# Antibody substitutions at the surface of a Bacteroidota N-acetyltransferase

This site mixes hydrophobic side chains with acidic and basic ones across strands, loops and a helix. A binder must cover the nonpolar surface without leaving nearby polar groups short of partners. The target was an N-acetyltransferase from Bacteroidota, and the binder was an antibody Fv.

Target sequence: MKEAFNDIPLRNNKADNRFEMTFENYVSFIEYDQAGDTVSLLHTEVDPALEGKGVGTALVEKVLTEIEKREGKLIPLCPFVVAYIKRHPEWERLIVA

Starting Fv: VH: QVQLQESGPGLVAPSQSLSITCTVSGFSLTKFLVNWVRQPPGKGLEWLGMILPIGQTYYNSALKSRLSISKDNSKSQVFLKMNSLHTDDTARYYCARSVLLLYDYWGQGTTVTVSS VL: DIVLTQSPASLSASVGETVTITCRASGNIDDGVAWYQQKQGKSPQLLVYYNSDLEDGVPSRFSGSGSGTQYSLKINSLQPDDFGSYYCQHMYPRATFGGGTKLEIK

A model of the two together, with the target as the first chain:
């Protein structure tokens, strides 16, 4: 994650079941379902205006860090999250399986 | 070692229901996803649905109204039910384990023929 | 849902030849493609995942490539054991498969 994103807060929008990050007035998000301590990450959306700036990577890293902080478990169903974990296999420690 | 094995009825009449059991060994249903995939004779693969470790299910949208997937973790069994069968539902039915959106282990499949 | 279109539907080739099978997605899938081999009478087996990564035990003469909506599986120096059907998969929770490519001995 680029240092430019360190101070940007992750928001948990429980009404829409989305983890959200706002950068340069654009909202990017990961949709989820939750059952108990297990979070399924379903879909990631980065605004097209922000492509190539590392926002998606920052968003995934912040979400995985938050899940770990809550001692949660992960089911990664979003292709973007799966690709991130492929590049950063240390996060496999969160996966239910 | 990881194994999946399907058991089904073989022959079923149209308009009846199909029930197939997938018995797994070598892994826990509380930790891995199981999917159902079918293959009509001489044709390609069609994903039917999956059940998550936590019990949540997802289905092929075209078939959703006719499908039900459930499991019994203690018996290491996953169940597929399909209602209102048509002859087009004739296929080999597979269960397959997935992790990170990949199907790494498949059962041998069970053939179901829908015919009068 | 993303539709995957494989071509060709069938292909005849000789041992030792190099073949390429293509998979076209109806929208961008960002390298989220896997390839499976199915020998006659058998269940599918994973060959390639995330576009270009080989599953353990798969010979290096298999390779995947492509980006965006266009992906390919290449098989160098065909062996007798390579004949069968090949399927691409969109790596997605509600997965879709291509229509398949049957590779036959010439």
């Amino acid at each position: 994650m680029k240092e430019a994103f360190n101070d940007i807060p992750l928001r948990n929008n429980k009404a829409d079941n989305r983890f959200e990050m706002t950068f340069e007035n654009y909202v990017s998000f990961i949709e989820y379902d939750q059952a108990g301590d297990t979070v399924s990450l379903l879909h990631t959306e980065v605004d097209p205006a922000l492509e190539g700036k590392g926002v998606g990577t920052a968003l995934v890293e912040k979400v995985l860090t938050e899940i770990e902080k809550r001692e949660g478990k992960l089911i990664p169903l979003c292709p973007f999250v799966v690709a991130y974990i492929k590049r950063h296999p240390e996060w496999e420690r969160l996966i239910v399986a | 070692q990881v194994q999946l094995q399907e058991s089904g009825p073989g022959l079923v009449a149209p308009s009846q229901s199909l029930s197939i059991t997938c018995t797994v060994s070598g892994f826990s249903l509380t930790k891995f996803l199981v999917n159902w995939v079918r293959q009509p004779p001489g044709k390609g693969l069609e994903w039917l649905g999956m059940i998550l470790p936590i019990g949540q299910t997802y289905y092929n949208s075209a078939l959703k109204s006719r499908l039900s997937i459930s499991k019994d973790n203690s018996k290491s069994q996953v169940f597929l039910k399909m209602n209102s069968l048509h002859t087009d539902d004739t296929a080999r039915y597979y269960c397959a384990r997935s992790v990170l959106l990949l199907y790494d282990y498949w059962g041998q499949g069970t053939t179901v023929t829908v015919s009068s | 849902d993303i539709v995957l279109t494989q071509s060709p539907a069938s292909l005849s080739a000789s041992v030792g030849e190099t073949v390429t099978i293509t998979c076209r997605a109806s929208g961008n899938i960002d390298d989220g493609v896997a390839w499976y081999q199915q020998k006659q009478g058998k269940s599918p087996q994973l060959l390639v995942y995330y576009n270009s990564d080989l599953e353990d035990g798969v010979p290096s003469r298999f390779s995947g490539s492509g980006s965006g909506t266009q992906y390919s599986l290449k098989i160098n120096s065909l062996q007798p054991d390579d004949f069968g059907s090949y399927y691409c998969q969109h790596m997605y929770p509600r997965a879709t498969f291509g229509g398949g490519t049957k590779l036959e001995i010439k």

Nothing was measured in a lab: all structures were predicted, and each effect was called from a model's assessment of the interface. HC and LC mark antibody heavy- and light-chain residues, numbered sequentially along each chain shown; residues without a chain label are the target's. Each mutant was built on and compared with the parent, the best design up to that point.

## 1. HC Q56->V + HC Y58->E + LC D53->Y

In CDR-H2, HC Q56 and HC Y58 both hydrogen-bonded to D33, on a target strand. In CDR-L2, LC D53 formed a salt bridge with helical K86. The mutant underperformed in silico. Neither new HC residue kept a steady contact, LC Y53 lay against A83 and R87, and the shifted pose loosened CDR-H2 from I75 and L77. The new packing probably did not repay the lost polar pairs.

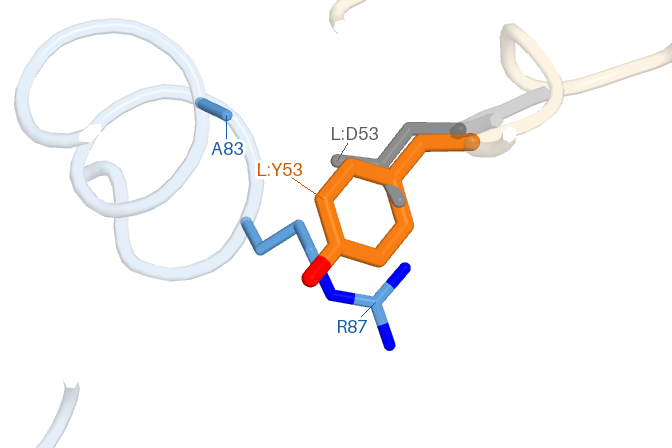
LC D53->Y near A83 and R87, with the parent laid onto the new pose, the old side chain gray, the new one orange and target residues blue. These views use one predicted model apiece and draw its polar contacts as dashes; the description keeps to bonds found in a majority of the models.

## 2. LC D30->Y

LC D30, in CDR-L1, had no steady target contact. Tyrosine ranked worse. It found no lasting partner either, and HC M50 lost its packing on L77. The local contacts did not explain the decline.

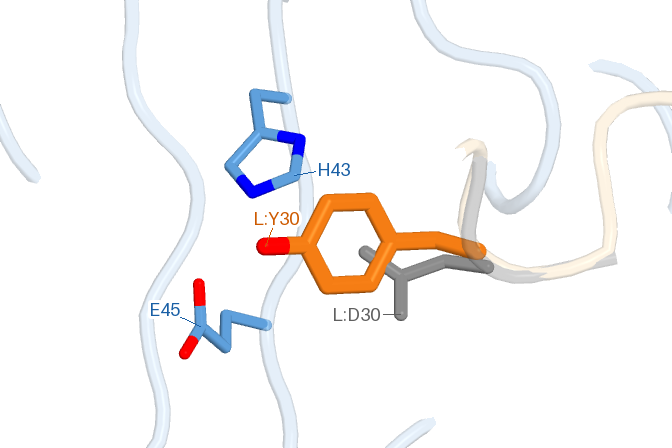
LC D30->Y with H43 and E45.

## 3. HC Y58->K

HC Y58 hydrogen-bonded to D33. Lysine was predicted to be strongly deleterious, and the complex could not be modelled with confidence. Although lysine can pair with aspartate, its flexible chain presumably could not replace a hydroxyl held in position by a ring.

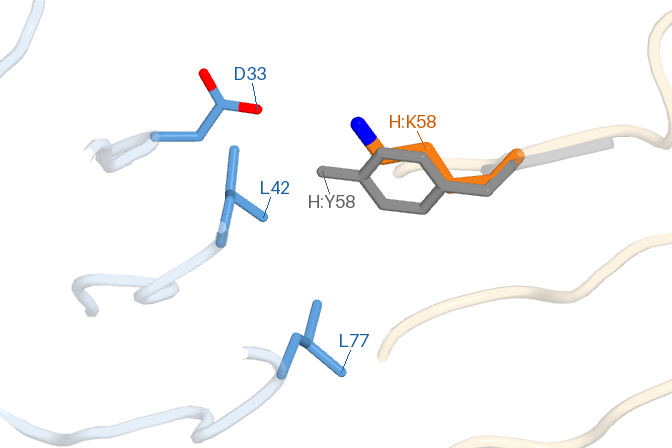
HC Y58->K on the parent's pose, with D33, L42 and L77.

## 4. LC Y92->R

LC Y92, in CDR-L3, rested on P79 in the target helix. The mutant scored far below the parent. No reliable pose emerged, so the cause was uncertain, but a long, positively charged side chain may fit poorly beside this proline.

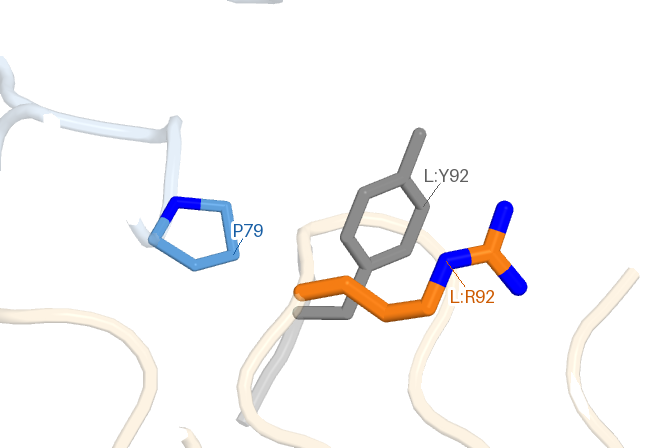
LC Y92->R with P79.

## 5. LC Y92->D + LC P93->Y

LC Y92 contacted P79, while its neighbor LC P93 touched the loop residue L77. Predicted binding was greatly improved. LC D92 still met P79, LC Y93 spanned L42 and L77, and HC Y58 also gained packing on L42. Fuller burial of these leucines was a plausible cause, though the substitutions were not tested separately. This mutant became the parent.

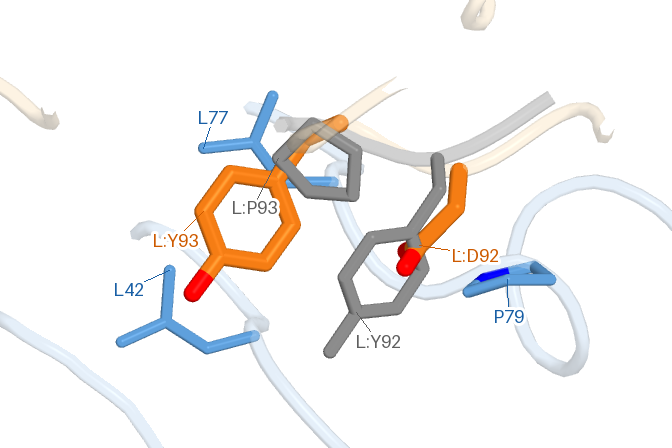
LC Y92->D + LC P93->Y with L42, L77 and P79.

## 6. HC L33->H

HC L33, in CDR-H1, lay against I75. Histidine outperformed it in silico. The ring packed on the C-terminal A97 and hydrogen-bonded to its backbone, while HC P53 lost I75 and V96. A side chain able to both pack and hydrogen-bond may suit this edge of the site. The substitution was carried forward.

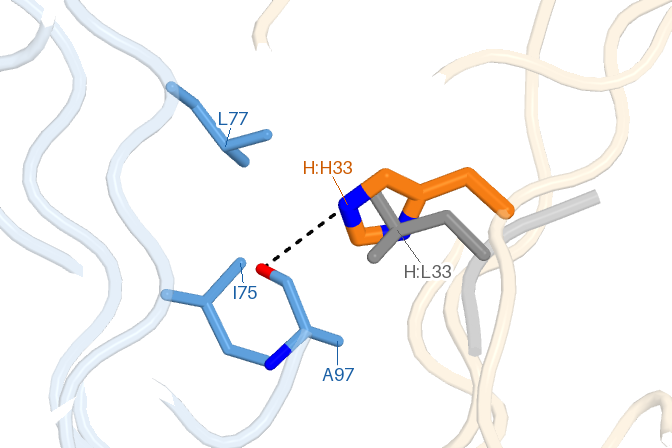
HC L33->H with I75, L77 and A97.

## 7. HC L52->F + HC L100->V + LC D92->S

HC L52 in CDR-H2 covered I75 and L77, HC L100 in CDR-H3 met V82, and LC D92 touched P79. The combination ranked far worse and gave no trustworthy pose. Phenylalanine may have crowded the interface, or valine may have fallen short of the helix, but no single substitution could be blamed.

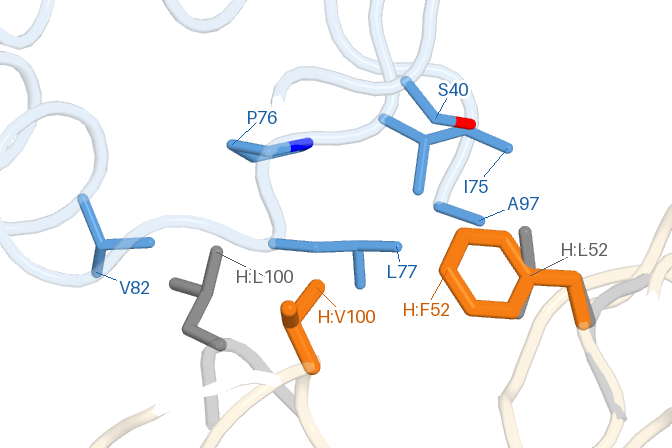
HC L52->F + HC L100->V on the parent's pose, with I75, L77 and V82 among the surrounding residues.

## 8. LC Y93->G

LC Y93 bridged L42 and L77. With glycine, predicted binding was sharply reduced. The position lost steady contact, the pose moved, and HC L52 and HC Y58 came away from L77 and L42, respectively. The tyrosine thus appeared to support a hydrophobic cluster shared by both chains, although glycine may also have loosened the loop.

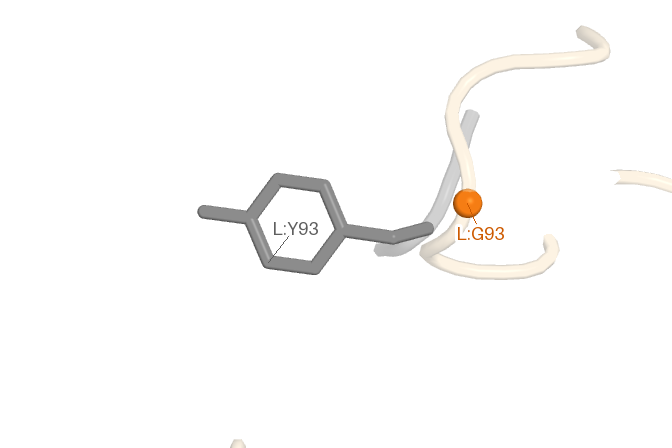
LC Y93->G, with the parent laid onto the new pose and no target residues drawn.

## 9. HC L101->A + LC D53->N + LC D92->E

HC L101, in CDR-H3, reached L77, P79 and V82; LC D53 paired with K86; and LC D92 met P79. The mutant scored well below the parent. HC A101 and LC N53 made no steady contacts, LC E92 only grazed H43, L77 and P79, and HC L52 lost L77. Removing a central hydrophobe and a charge pair probably both hurt, in unknown proportions.

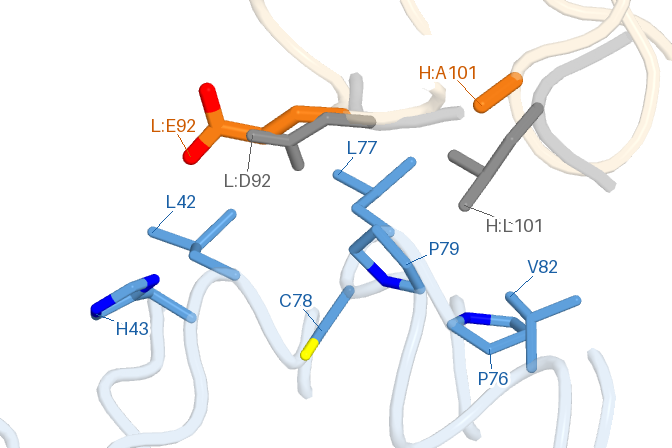
HC L101->A + LC D92->E with H43, L77, P79 and V82 among the surrounding residues.

## 10. LC D30->Y + LC D53->E

LC D30 had no steady partner, and LC D53 was salt-bridged to K86. The pair was predicted to be deleterious. Yet LC Y30 reached F80, LC E53 kept the bridge while packing on K86, and HC L101 gained C78. LC D92 lost P79, but the contacts offered no clear explanation.

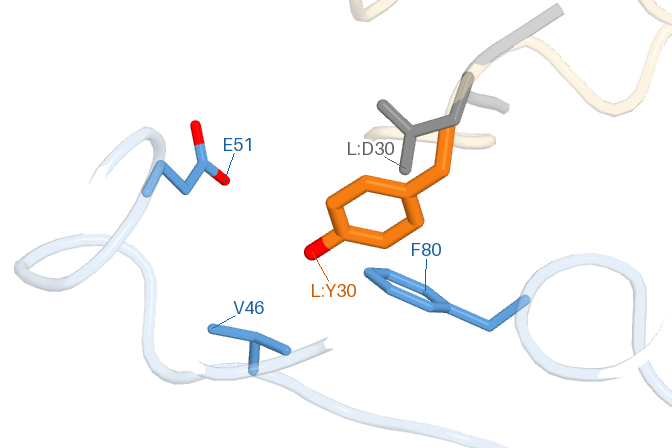
LC D30->Y with V46, E51 and F80.

## 11. HC H33->I + LC M91->L + LC D92->L

HC H33 packed on and hydrogen-bonded to A97. In CDR-L3, LC M91 brushed P79 and LC D92 rested on it. This mutant underperformed the parent in silico. HC I33 only skimmed I75 and L77, while the LC leucines met P79 much as before. Losing the A97 hydrogen bond may have outweighed the return of HC M50 to L77 and HC P53 to V96.

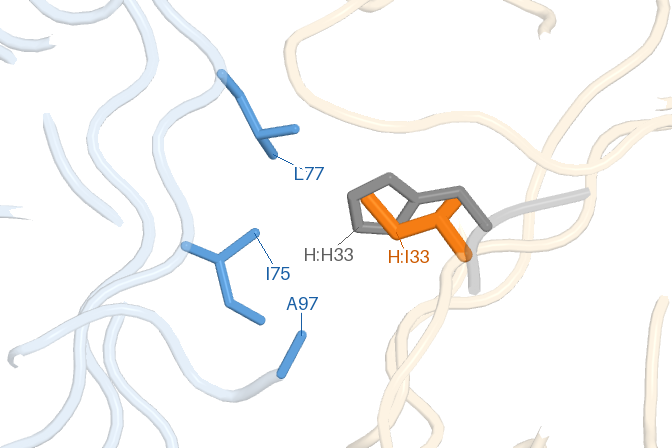
HC H33->I with I75, L77 and A97.

## 12. HC L52->T

HC L52 lay across I75 and L77. Threonine was predicted to be neutral. It made only slight contact with I75, HC Q56 gained a hydrogen bond to S40, and LC Y50 lost V82. The new bond may have offset the lost packing, but the parent was kept.

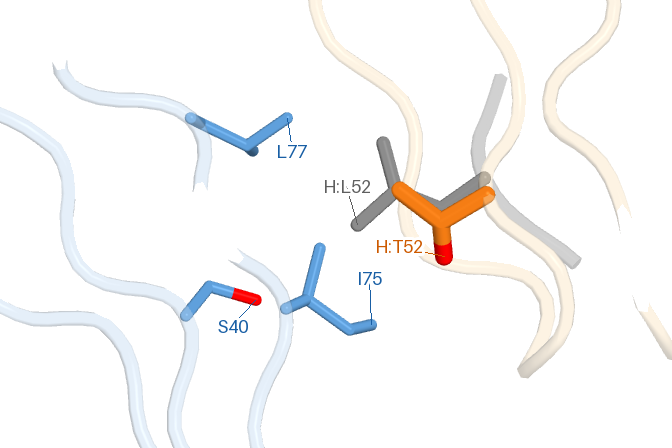
HC L52->T with S40, I75 and L77.

## 13. HC L52->Q

The same HC leucine, covering I75 and L77, was replaced with glutamine. The mutant ranked far worse. HC Q52 hydrogen-bonded to S40 but packed on neither hydrophobic residue. Given that threonine was tolerated, the likely cost was fitting a longer polar side chain into this largely nonpolar space.

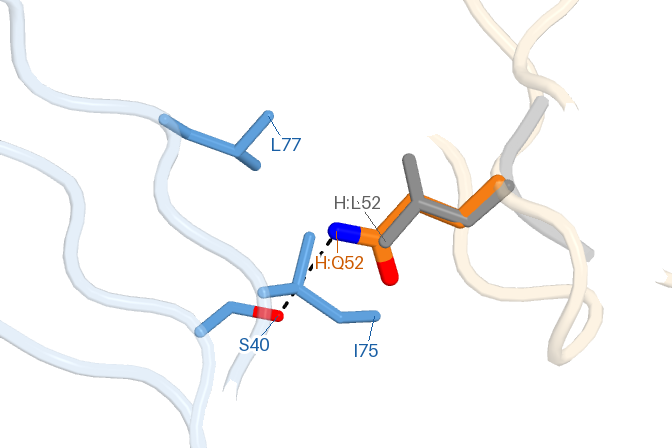
HC L52->Q with S40, I75 and L77.

## 14. HC Y58->F

HC Y58 hydrogen-bonded to D33 and packed on D33, L42 and L77. Removing its hydroxyl greatly reduced predicted binding. Phenylalanine retained both leucine contacts but lost D33. This strongly suggested that the hydrogen bond mattered, perhaps because a carboxylate beside a hydrophobic cluster needs a polar partner.

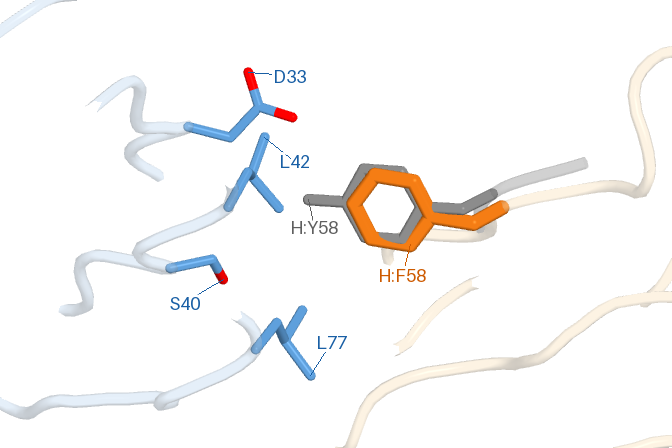
HC Y58->F with D33, S40, L42 and L77.

## 15. HC P53->V + LC I29->L + LC D30->Y

HC P53, in CDR-H2, touched A97, whereas LC I29 and LC D30 in CDR-L1 had no steady contacts. The mutant scored above the parent and replaced it. LC Y30 packed on F80, HC V53 brushed I75 and V96, and LC L29 grazed P79. HC L101 gained C78, while HC L52 lost I75 and LC D92 lost P79. Because the F80 and C78 contacts had also appeared in mutant 10, they could not explain the gain alone; the accompanying substitutions probably mattered.

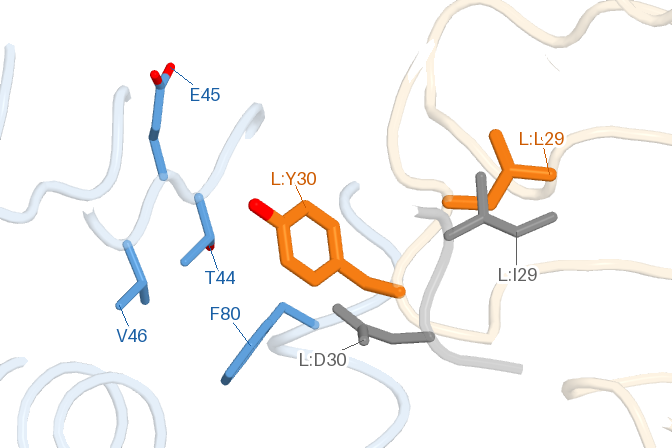
LC I29->L + LC D30->Y with T44, E45, V46 and F80.

## 16. HC Q56->S

By now HC Q56 touched D33 only lightly. Serine left predicted binding essentially unchanged and was not adopted. It just reached A35, suggesting that this position contributed little in this parent.

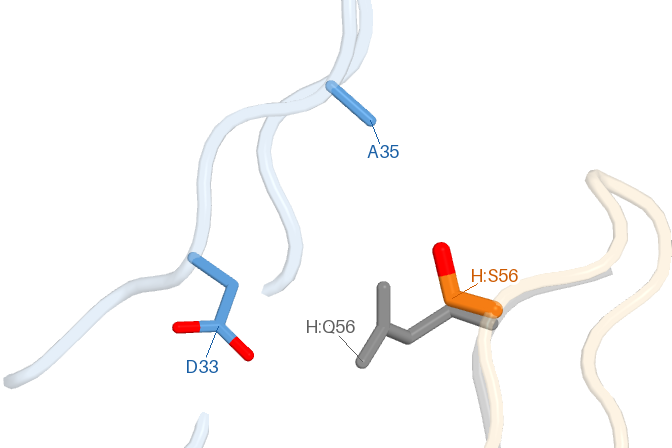
HC Q56->S with D33 and A35.

## 17. HC F32->Y + HC S98->M + LC D53->E

HC F32 in CDR-H1 and HC S98 in CDR-H3 lacked steady contacts, while LC D53 paired with K86. The mutant ranked level with the parent, which was retained. HC Y32 found no partner, HC M98 brushed L77, and LC E53 packed on K86 and preserved the salt bridge. Either acid appeared able to serve that lysine.

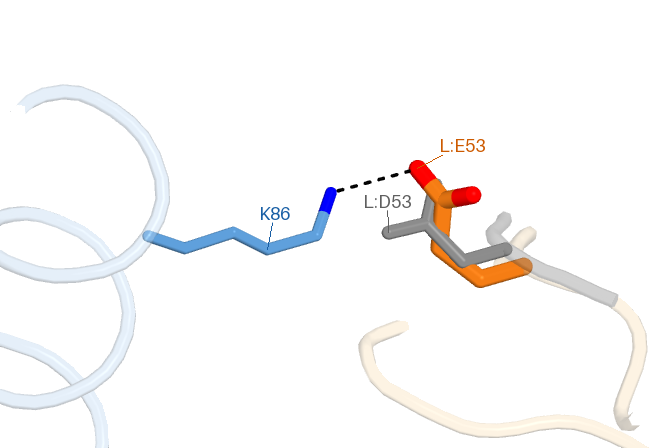
LC D53->E with K86.

## 18. HC Q56->S + LC S52->D

HC Q56 grazed D33, and LC S52 in CDR-L2 had no steady partner. The combination was predicted to be neutral and was not kept. Neither new residue engaged the target steadily, consistent with both positions being peripheral.

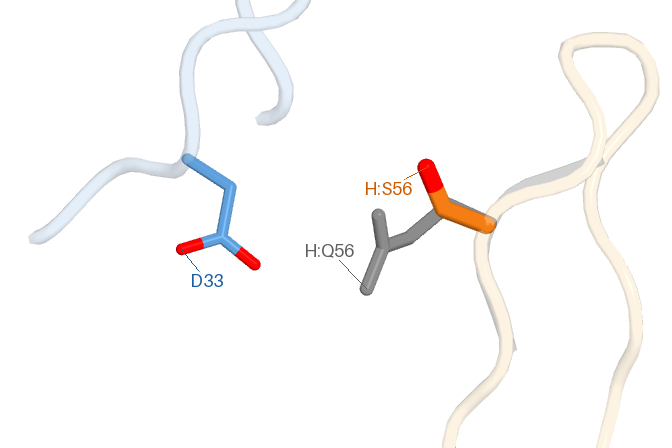
HC Q56->S with D33.

## The resulting design

Mutant 15 was the best overall, ranking far better than the start with a confidently predicted interface. It carried HC L33->H + HC P53->V + LC I29->L + LC D30->Y + LC Y92->D + LC P93->Y.

Final Fv: VH: QVQLQESGPGLVAPSQSLSITCTVSGFSLTKFHVNWVRQPPGKGLEWLGMILVIGQTYYNSALKSRLSISKDNSKSQVFLKMNSLHTDDTARYYCARSVLLLYDYWGQGTTVTVSS VL: DIVLTQSPASLSASVGETVTITCRASGNLYDGVAWYQQKQGKSPQLLVYYNSDLEDGVPSRFSGSGSGTQYSLKINSLQPDDFGSYYCQHMDYRATFGGGTKLEIK

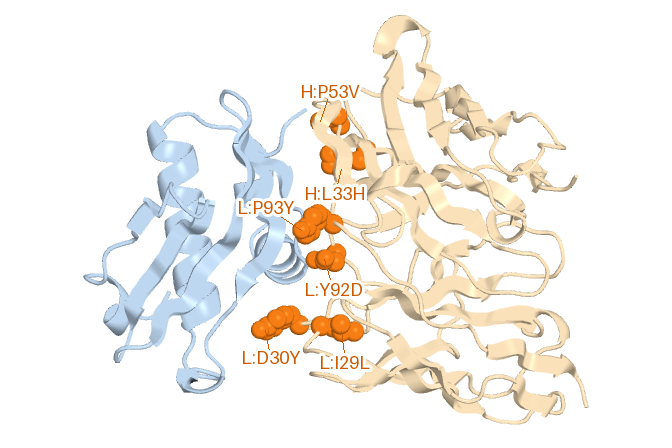
The final complex, with the target pale blue, the binder pale orange and side chains that differ from the start as orange spheres.

## What the predictions favored

The predictions favored a hydrophobic cover over L77 and its surroundings. LC Y93 packed on L42 and L77 and formed a backbone-to-backbone hydrogen bond with L77, while HC L101 spanned L77, C78, P79 and V82. HC M50 and HC L52 added contacts with L77, HC I54 with T38 and I75, and HC L100 and LC Y50 with V82.

Around that cover, the models favored tyrosine at HC 58, with its hydroxyl on D33, and an acid at LC 53 facing K86. Histidine was preferred at HC 33, although in the final model it packed on I75 and no longer bonded to A97. Tyrosine at LC 30 reached F80 but accompanied a gain only alongside HC V53 and LC L29. HC 56 tolerated serine, and HC 52 tolerated threonine.

The clearest things to avoid were phenylalanine or lysine at HC 58, glycine at LC 93, glutamine at HC 52 and arginine at LC 92. Shrinking the CDR-H3 leucines or removing the charge at LC 53 was also disfavored, though these were tested only in combinations.